The target is a response regulator from Pedobacter, possibly a single domain of it: MDLHLENMHQVILIDDDPTHHYLAEALIKHHKVLEDYRSYIDPKAALIDLVDAYYTTGQLPDIILLDLNMPGVSGWEFLEMFENLRALINKDIKVFIVTSSIDPNDKAKSQFYSAVKGFYSKPLSSEILKAVASSSSEK

The starting design is an 88-residue minibinder: GPKTIKELTAELKQAKADFPKNIKNEKASFKALIKKLNAERANGDITKKQHKRKVDRAKVRHSLYLNDIKSEFKSLSQSLKAQIKALQ

Computed backbone of the complex, before any changes:
Amino acid sequence: MDLHLENMHQVILIDDDPTHHYLAEALIKHHKVLEDYRSYIDPKAALIDLVDAYYTTGQLPDIILLDLNMPGVSGWEFLEMFENLRALINKDIKVFIVTSSIDPNDKAKSQFYSAVKGFYSKPLSSEILKAVASSSSEK
Amino acid sequence: GPKTIKELTAELKQAKADFPKNIKNEKASFKALIKKLNAERANGDITKKQHKRKVDRAKVRHSLYLNDIKSEFKSLSQSLKAQIKALQ
């Protein structure tokens, strides 16, 4: 049995800040538990790609790393649309919020979204990635 | 020259009138698209799987268009109100 393939994760990052994508890419390449990484500055593109992937390749992410404070479509608006999309998708895609927000109401609000499995402060770190990978592997 | 309070107030009134029309037009466009896709399926022009994909894609795009209309109105309204306040 190839347990390494079962523990490899496909990750997408949704964040409008290009600097955070550069940091995330470096950290994810360092951690060999993450098989594939895609990044989206535009959450609209991510939503469309999820629908298309479901109907074409079937290659859906295991993990979404999501910022809250984005122009146009916020992380909250993304979560609302993603929750509606989950009724279609037959894969347990886990969302981890990684955000600069210090508002305690944001953490509490995130707990009402069943897909959200964690809430972390920016910047992304090795410790956050390890926690995300561990939490996702428990199923 | 720079816009007067009267001109800015007229622009705000127009934006408020346009917003529900833009929502209504997008909802009508979405309904028309769904009817078209259903007809294409019924005519055999697309498969059941193609129909399901196109409908689900249309639903996501509809949500995104509604979000854009709301966000653009909010941004424009806030900008116009701030400009009016700055001239008072």

The site of interest is a mostly helical face of the target. It includes nonpolar L47, I48, V51, M81, L85 and L88, aromatic Y54 and Y55, charged K44, D52, E77 and E80, and a loop carrying G72 and V73. All structures and outcomes here are computed, and none has been checked by experiment.

Each mutant is built on the running best and compared with it. At first that is the starting design, which cannot be placed reliably on the target, so its residues have no known partners. Binder positions mentioned lie in its second helix unless stated otherwise.

Do D56->F and R57->Y, which trade two binder charges for aromatic rings, leave binding intact? No, they are predicted to impair it. The placement stays uncertain, so no contact explains the loss.

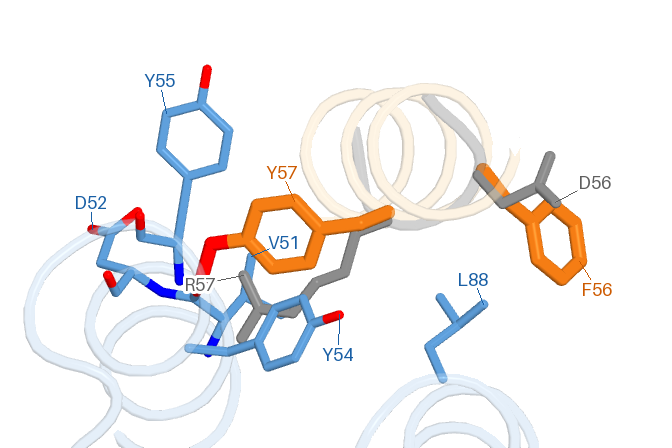
D56->F and R57->Y near target V51, D52 and Y55, with the old binder overlaid on the new pose, old side chains gray, new ones orange and target residues blue. The close-ups each come from a single predicted structure, whose polar contacts are dashed; the text counts only contacts that most of the models share.

Is there any binding penalty from S63->V with L64->W, which enlarge two neighbouring binder side chains? Yes, a penalty is predicted. The added nonpolar bulk produces no dependable docking, and neither change can be singled out.

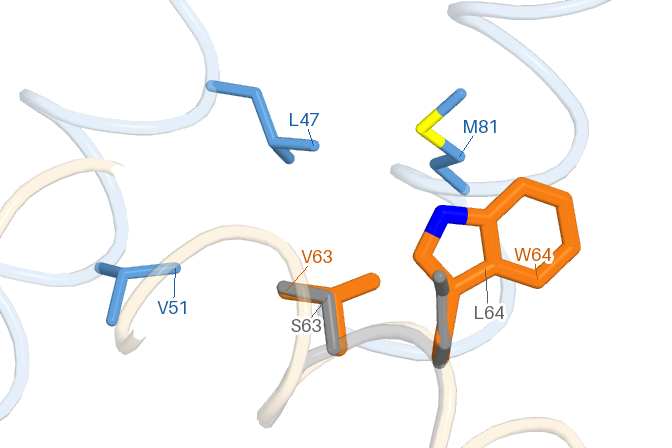
S63->V and L64->W near target L47, V51 and M81, with the old binder overlaid on the new pose.

How does L64->Y, replacing a binder leucine with a hydroxyl-bearing ring, affect affinity? Predicted affinity decreases, and the pose remains unsettled. Both aromatics tried here appear in weaker designs, hinting that a large ring is a poor fit.

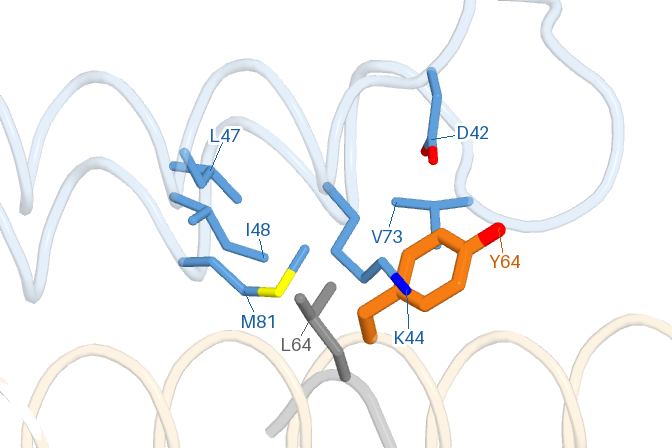
L64->Y near target K44, L47, I48 and M81.

Is D56->S, which leaves a small, uncharged side chain on the binder, a help, a hindrance or neither? A hindrance, in the prediction. Removing this charge does not settle the binder on the target.

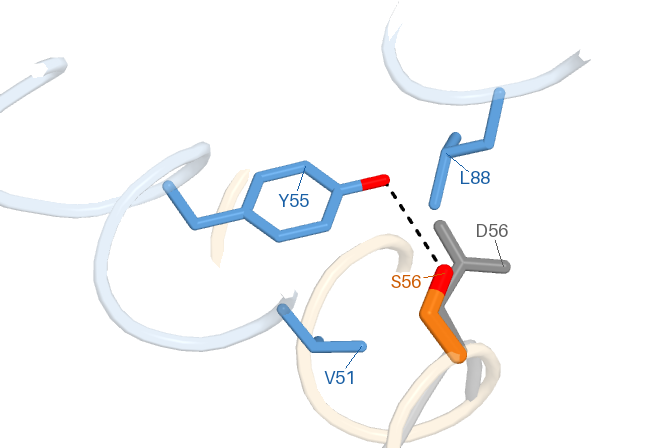
D56->S near target V51, Y55 and L88.

Does binding survive R53->E and R57->D, which turn two positive binder residues negative? It is predicted to suffer. Repulsion from the site's acidic residues is conceivable, but there is no trustworthy pose to support that idea.

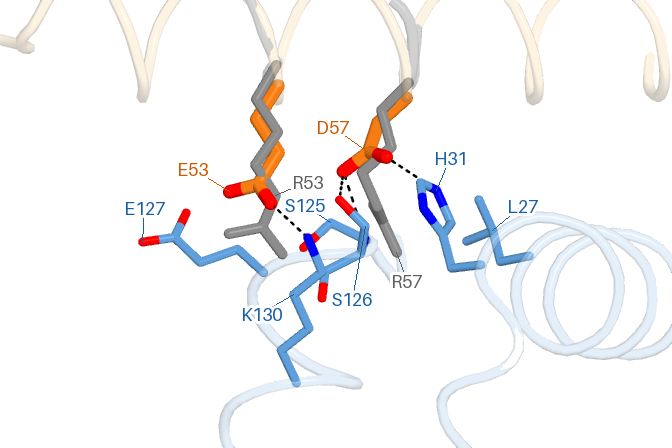
R53->E and R57->D near target L27, H31, E127 and K130, with the old binder overlaid on the new pose.

Do D56->L and R57->N, swapping adjacent binder charges for a nonpolar side chain and an amide, carry a penalty? They do, by the computed comparison. The binder still finds no definite position, leaving the cause open.

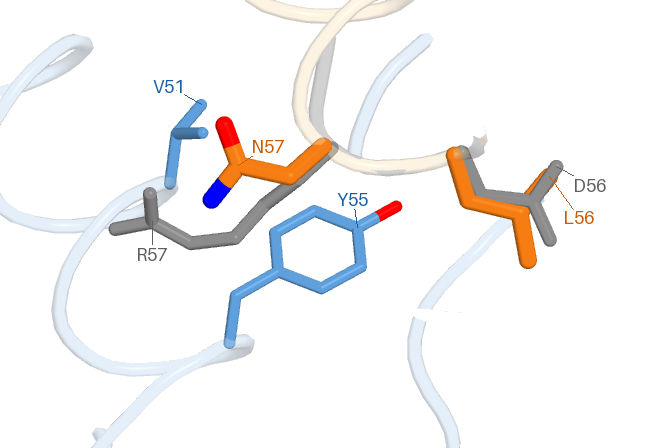
D56->L and R57->N near target V51 and Y55, with the old binder overlaid on the new pose.

What happens to affinity when K52->I and D56->F make two binder positions a helical turn apart hydrophobic? It is expected to fall. This greasy patch does not anchor the binder in any clear orientation.

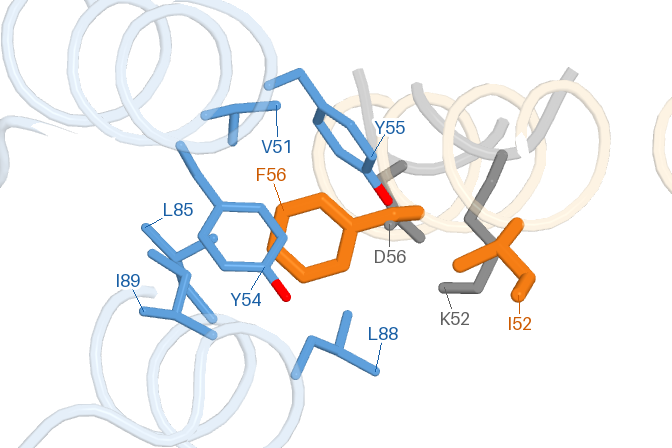
K52->I and D56->F near target V51, Y54, Y55 and L88.

What is the verdict on the binder change D56->F by itself? It is a predicted hindrance, again without a reliable pose. Phenylalanine here is unfavourable even alone, and no replacement of this aspartate has helped the starting design.

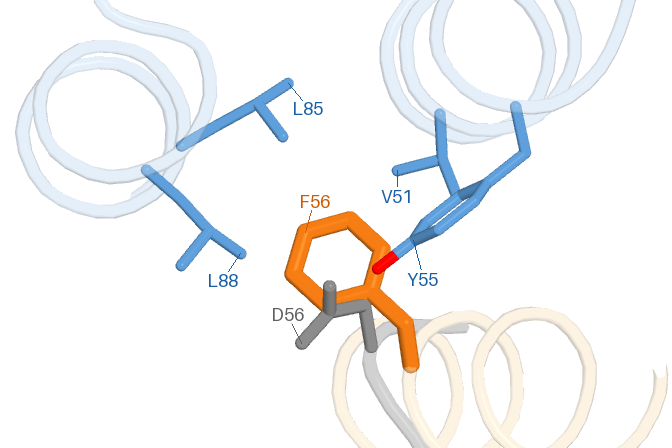
D56->F near target V51, Y55, L85 and L88.

Does N67->K, putting a long positive side chain in place of a binder amide, preserve binding? No, modelled binding weakens. Docking is still too uncertain to show why.

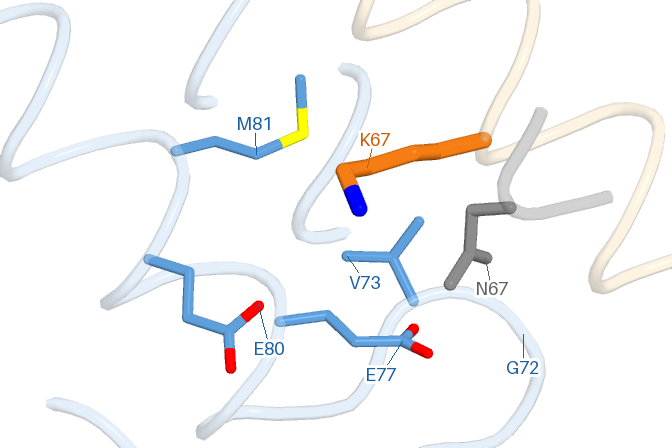
N67->K near target V73, E77, E80 and M81.

Does S71->Y, from a small binder serine to a large aromatic, cost anything? No, it brings a large predicted gain, and this mutant becomes the running best. The binder now has a credible pose, with its Y71 against target G72. Glycine leaves the loop backbone exposed, and a larger, less polar side chain can probably cover surface that serine cannot reach.

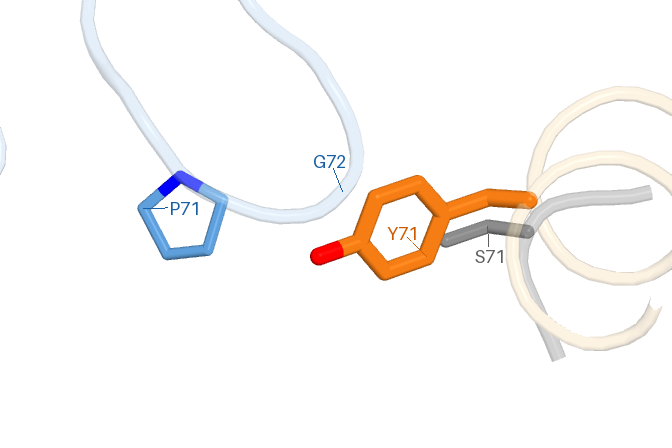
S71->Y near target P71 and G72.

How does affinity respond to R57->I with D68->F? Beforehand, binder R57 touches target I48 and forms a salt bridge with target D52, while binder D68 pairs with target K44.

Predicted affinity rises sharply, and both changes are carried forward. The pose shifts: binder I57 meets target Y55, and binder F68 nestles among target K44, L47, I48 and M81. Binder V60 and L64 reach target V51 and L47 respectively, and binder R61 takes over the bridge to D52. Binder K52 and D56 give up a contact and a hydrogen bond with target Y55, and binder R53 loses its bridge to D52. Burying a ring in a hydrophobic patch plausibly outweighs these losses, although this mutant cannot separate the two changes.

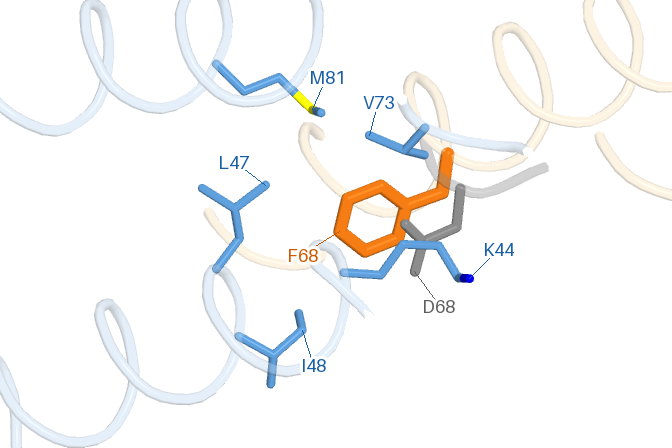
D68->F near target K44, L47, I48 and M81, with the old binder overlaid on the new pose.

Is L33->K a help or a hindrance, given that this leucine in the binder's first helix has no lasting contact with the target? Neither, according to the prediction, and the running best stands. Lysine also stays clear of the target, which probably explains the indifference.

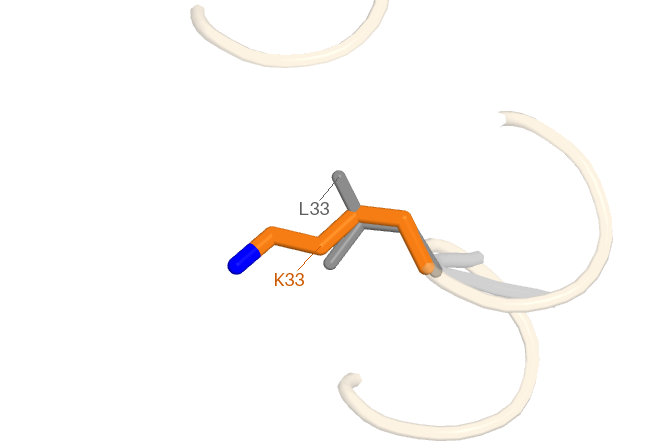
L33->K, with no target residue close enough to draw.

Do K70->P and L76->K, at two binder positions with no regular target partner, leave binding intact? Yes, predicted binding is essentially untouched, and the pair is not kept. Neither new residue engages the target, though binder L64 loses touch with target I48. Proline tends to disrupt helices, so this tolerance is no recommendation.

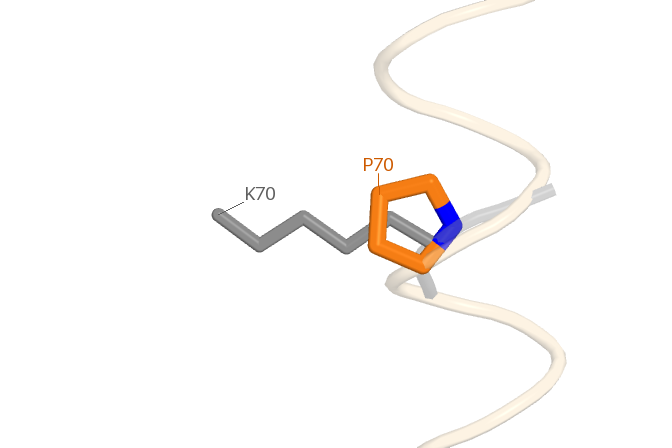
K70->P, with no target residue close enough to draw.

Is there a penalty for combining L33->K with I57->R? Binder L33 lies away from the interface, while binder I57 rests against target Y55.

None; a bonus is predicted, and this mutant becomes the running best. The restored R57 keeps the Y55 contact and adds a salt bridge to target D52. Binder R53 now hydrogen-bonds to the backbone of target Y54 and Y55, and binder V60 also reaches Y55. Since L33->K alone made no difference, arginine is the likely cause: its long stem can lie along the ring while its tip meets the acid. This also suggests that D68->F drove the earlier gain.

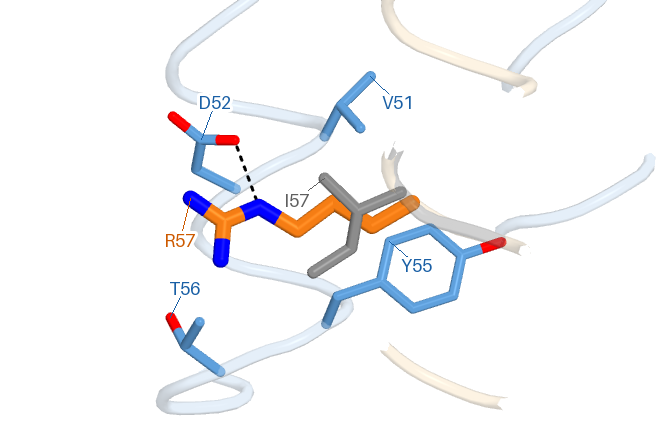
I57->R near target V51, D52, Y55 and T56.

What does L64->I do to affinity, when the binder's leucine sits against target L47, I48 and M81? Computed affinity drops. Isoleucine keeps L47 and I48 but misses M81. Binder F68 trades target I48 for P43 and V73, and binder E72 loses its salt bridge to target K44, which binder Y65 now touches. Isoleucine branches closer to the backbone, so shape, more than hydrophobicity, seems to be the issue.

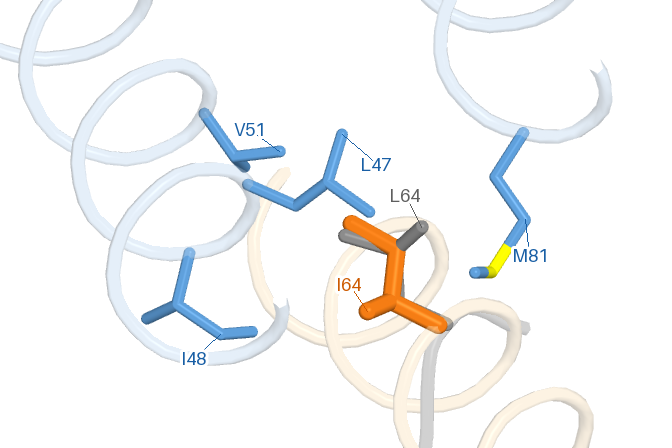
L64->I near target L47, I48, V51 and M81.

What is the verdict on D56->N with F68->E? Binder D56 leans on target Y55, and binder F68 contacts target K44, L47, I48 and M81.

The pair is a severe predicted hindrance. Binder N56 still touches Y55, but E68 retains only K44. Binder Y65 picks up K44 as binder E72 loses it, and binder S75 drops its hydrogen bond to target G72. Replacing the ring with a charge beside a nonpolar patch is the likeliest cause, though a contribution from D56->N cannot be excluded.

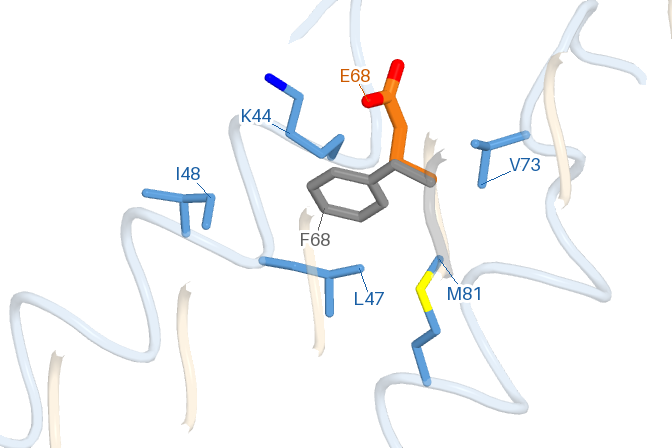
F68->E near target K44, L47, I48 and M81.

Does R53->K preserve binding, where the binder's arginine touches target Y55 and hydrogen-bonds to the backbone of Y54 and Y55? Yes, the prediction hardly moves, and the running best keeps arginine. Lysine maintains both interactions with Y55 and loses the bond to Y54, which therefore appears dispensable.

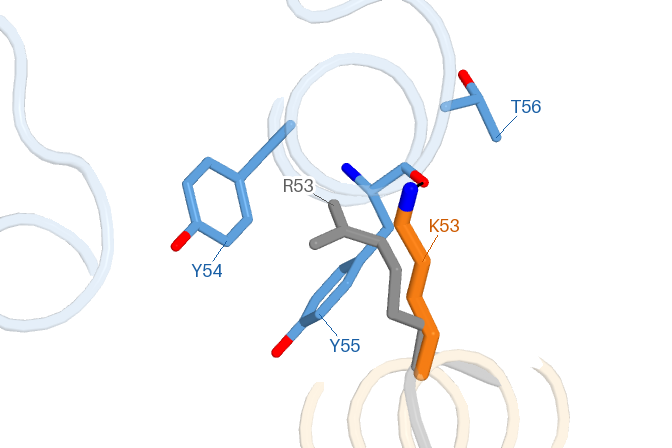
R53->K near target Y54, Y55 and T56.

Is any penalty attached to S29->K, in the binder's first helix, together with L76->K? Neither original residue has a persistent target contact. No penalty is predicted, and no bonus either, so neither change is kept. Both lysines stay off the interface, where their charge presumably has little to act on.

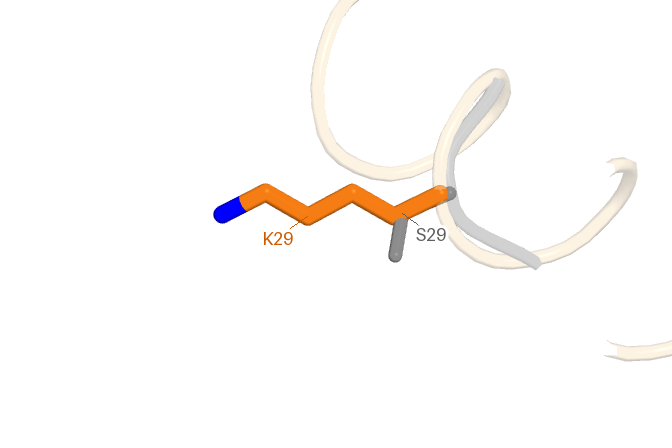
S29->K, with no target residue close enough to draw.

How is affinity affected by Y71->I, with the binder's tyrosine now lying against target E77 and M81? There is no discernible effect on predicted affinity, and tyrosine stays. Isoleucine keeps both partners and adds target V73. Meanwhile binder N67 leaves target M81, binder E72 leaves target G72, and binder S75 loses its hydrogen bond to G72. The position seems to need nonpolar bulk, without requiring a ring.

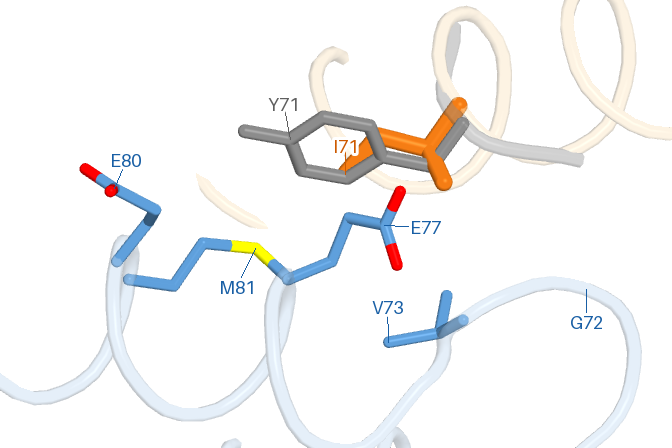
Y71->I near target G72, V73, E77 and M81.

The best design overall carries L33->K, D68->F and S71->Y, with arginine back at position 57. It has a confidently modelled interface and is predicted to bind far better than the start: GPKTIKELTAELKQAKADFPKNIKNEKASFKAKIKKLNAERANGDITKKQHKRKVDRAKVRHSLYLNFIKYEFKSLSQSLKAQIKALQ

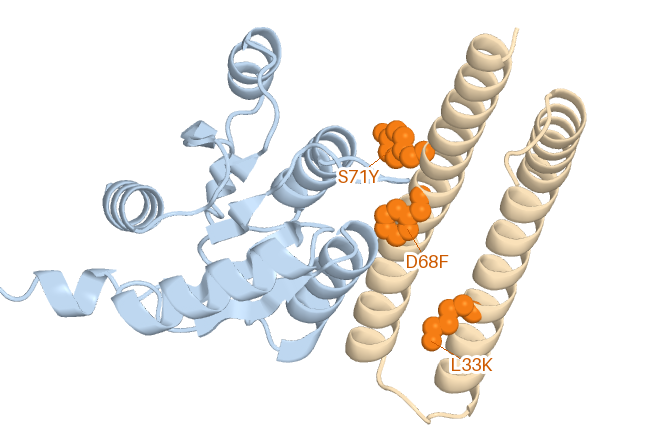
The final complex, with the target pale blue, the binder pale orange and side chains that differ from the start as orange spheres.

For this target, the predictions favor one binder helix presenting a hydrophobic centre with polar contacts around it. Binder F68 and L64 cover target L47, I48 and M81, calling for a large nonpolar ring at 68 and leucine's shape at 64. Binder V60 extends the strip to target V51, Y55 and L88. Position 71 does well with a bulky side chain, tyrosine or isoleucine, against target E77 and M81.

At one end, long positive side chains are favored: binder R57 and R61 pair with target D52, and either arginine or lysine at 53 reaches the backbone of target Y55. At the other, binder E72 pairs with target K44 and binder S75 hydrogen-bonds to the backbone of target G72, though these two were never varied.

The predictions argue against an acid at binder position 68, serine at 71, and isoleucine at 57 or 64. Aromatics at 64, replacements of binder D56, and lysine at 67 also fared poorly, but mostly before any pose was established, so those warnings are less certain. Adding lysines away from the interface offers no predicted gain by itself.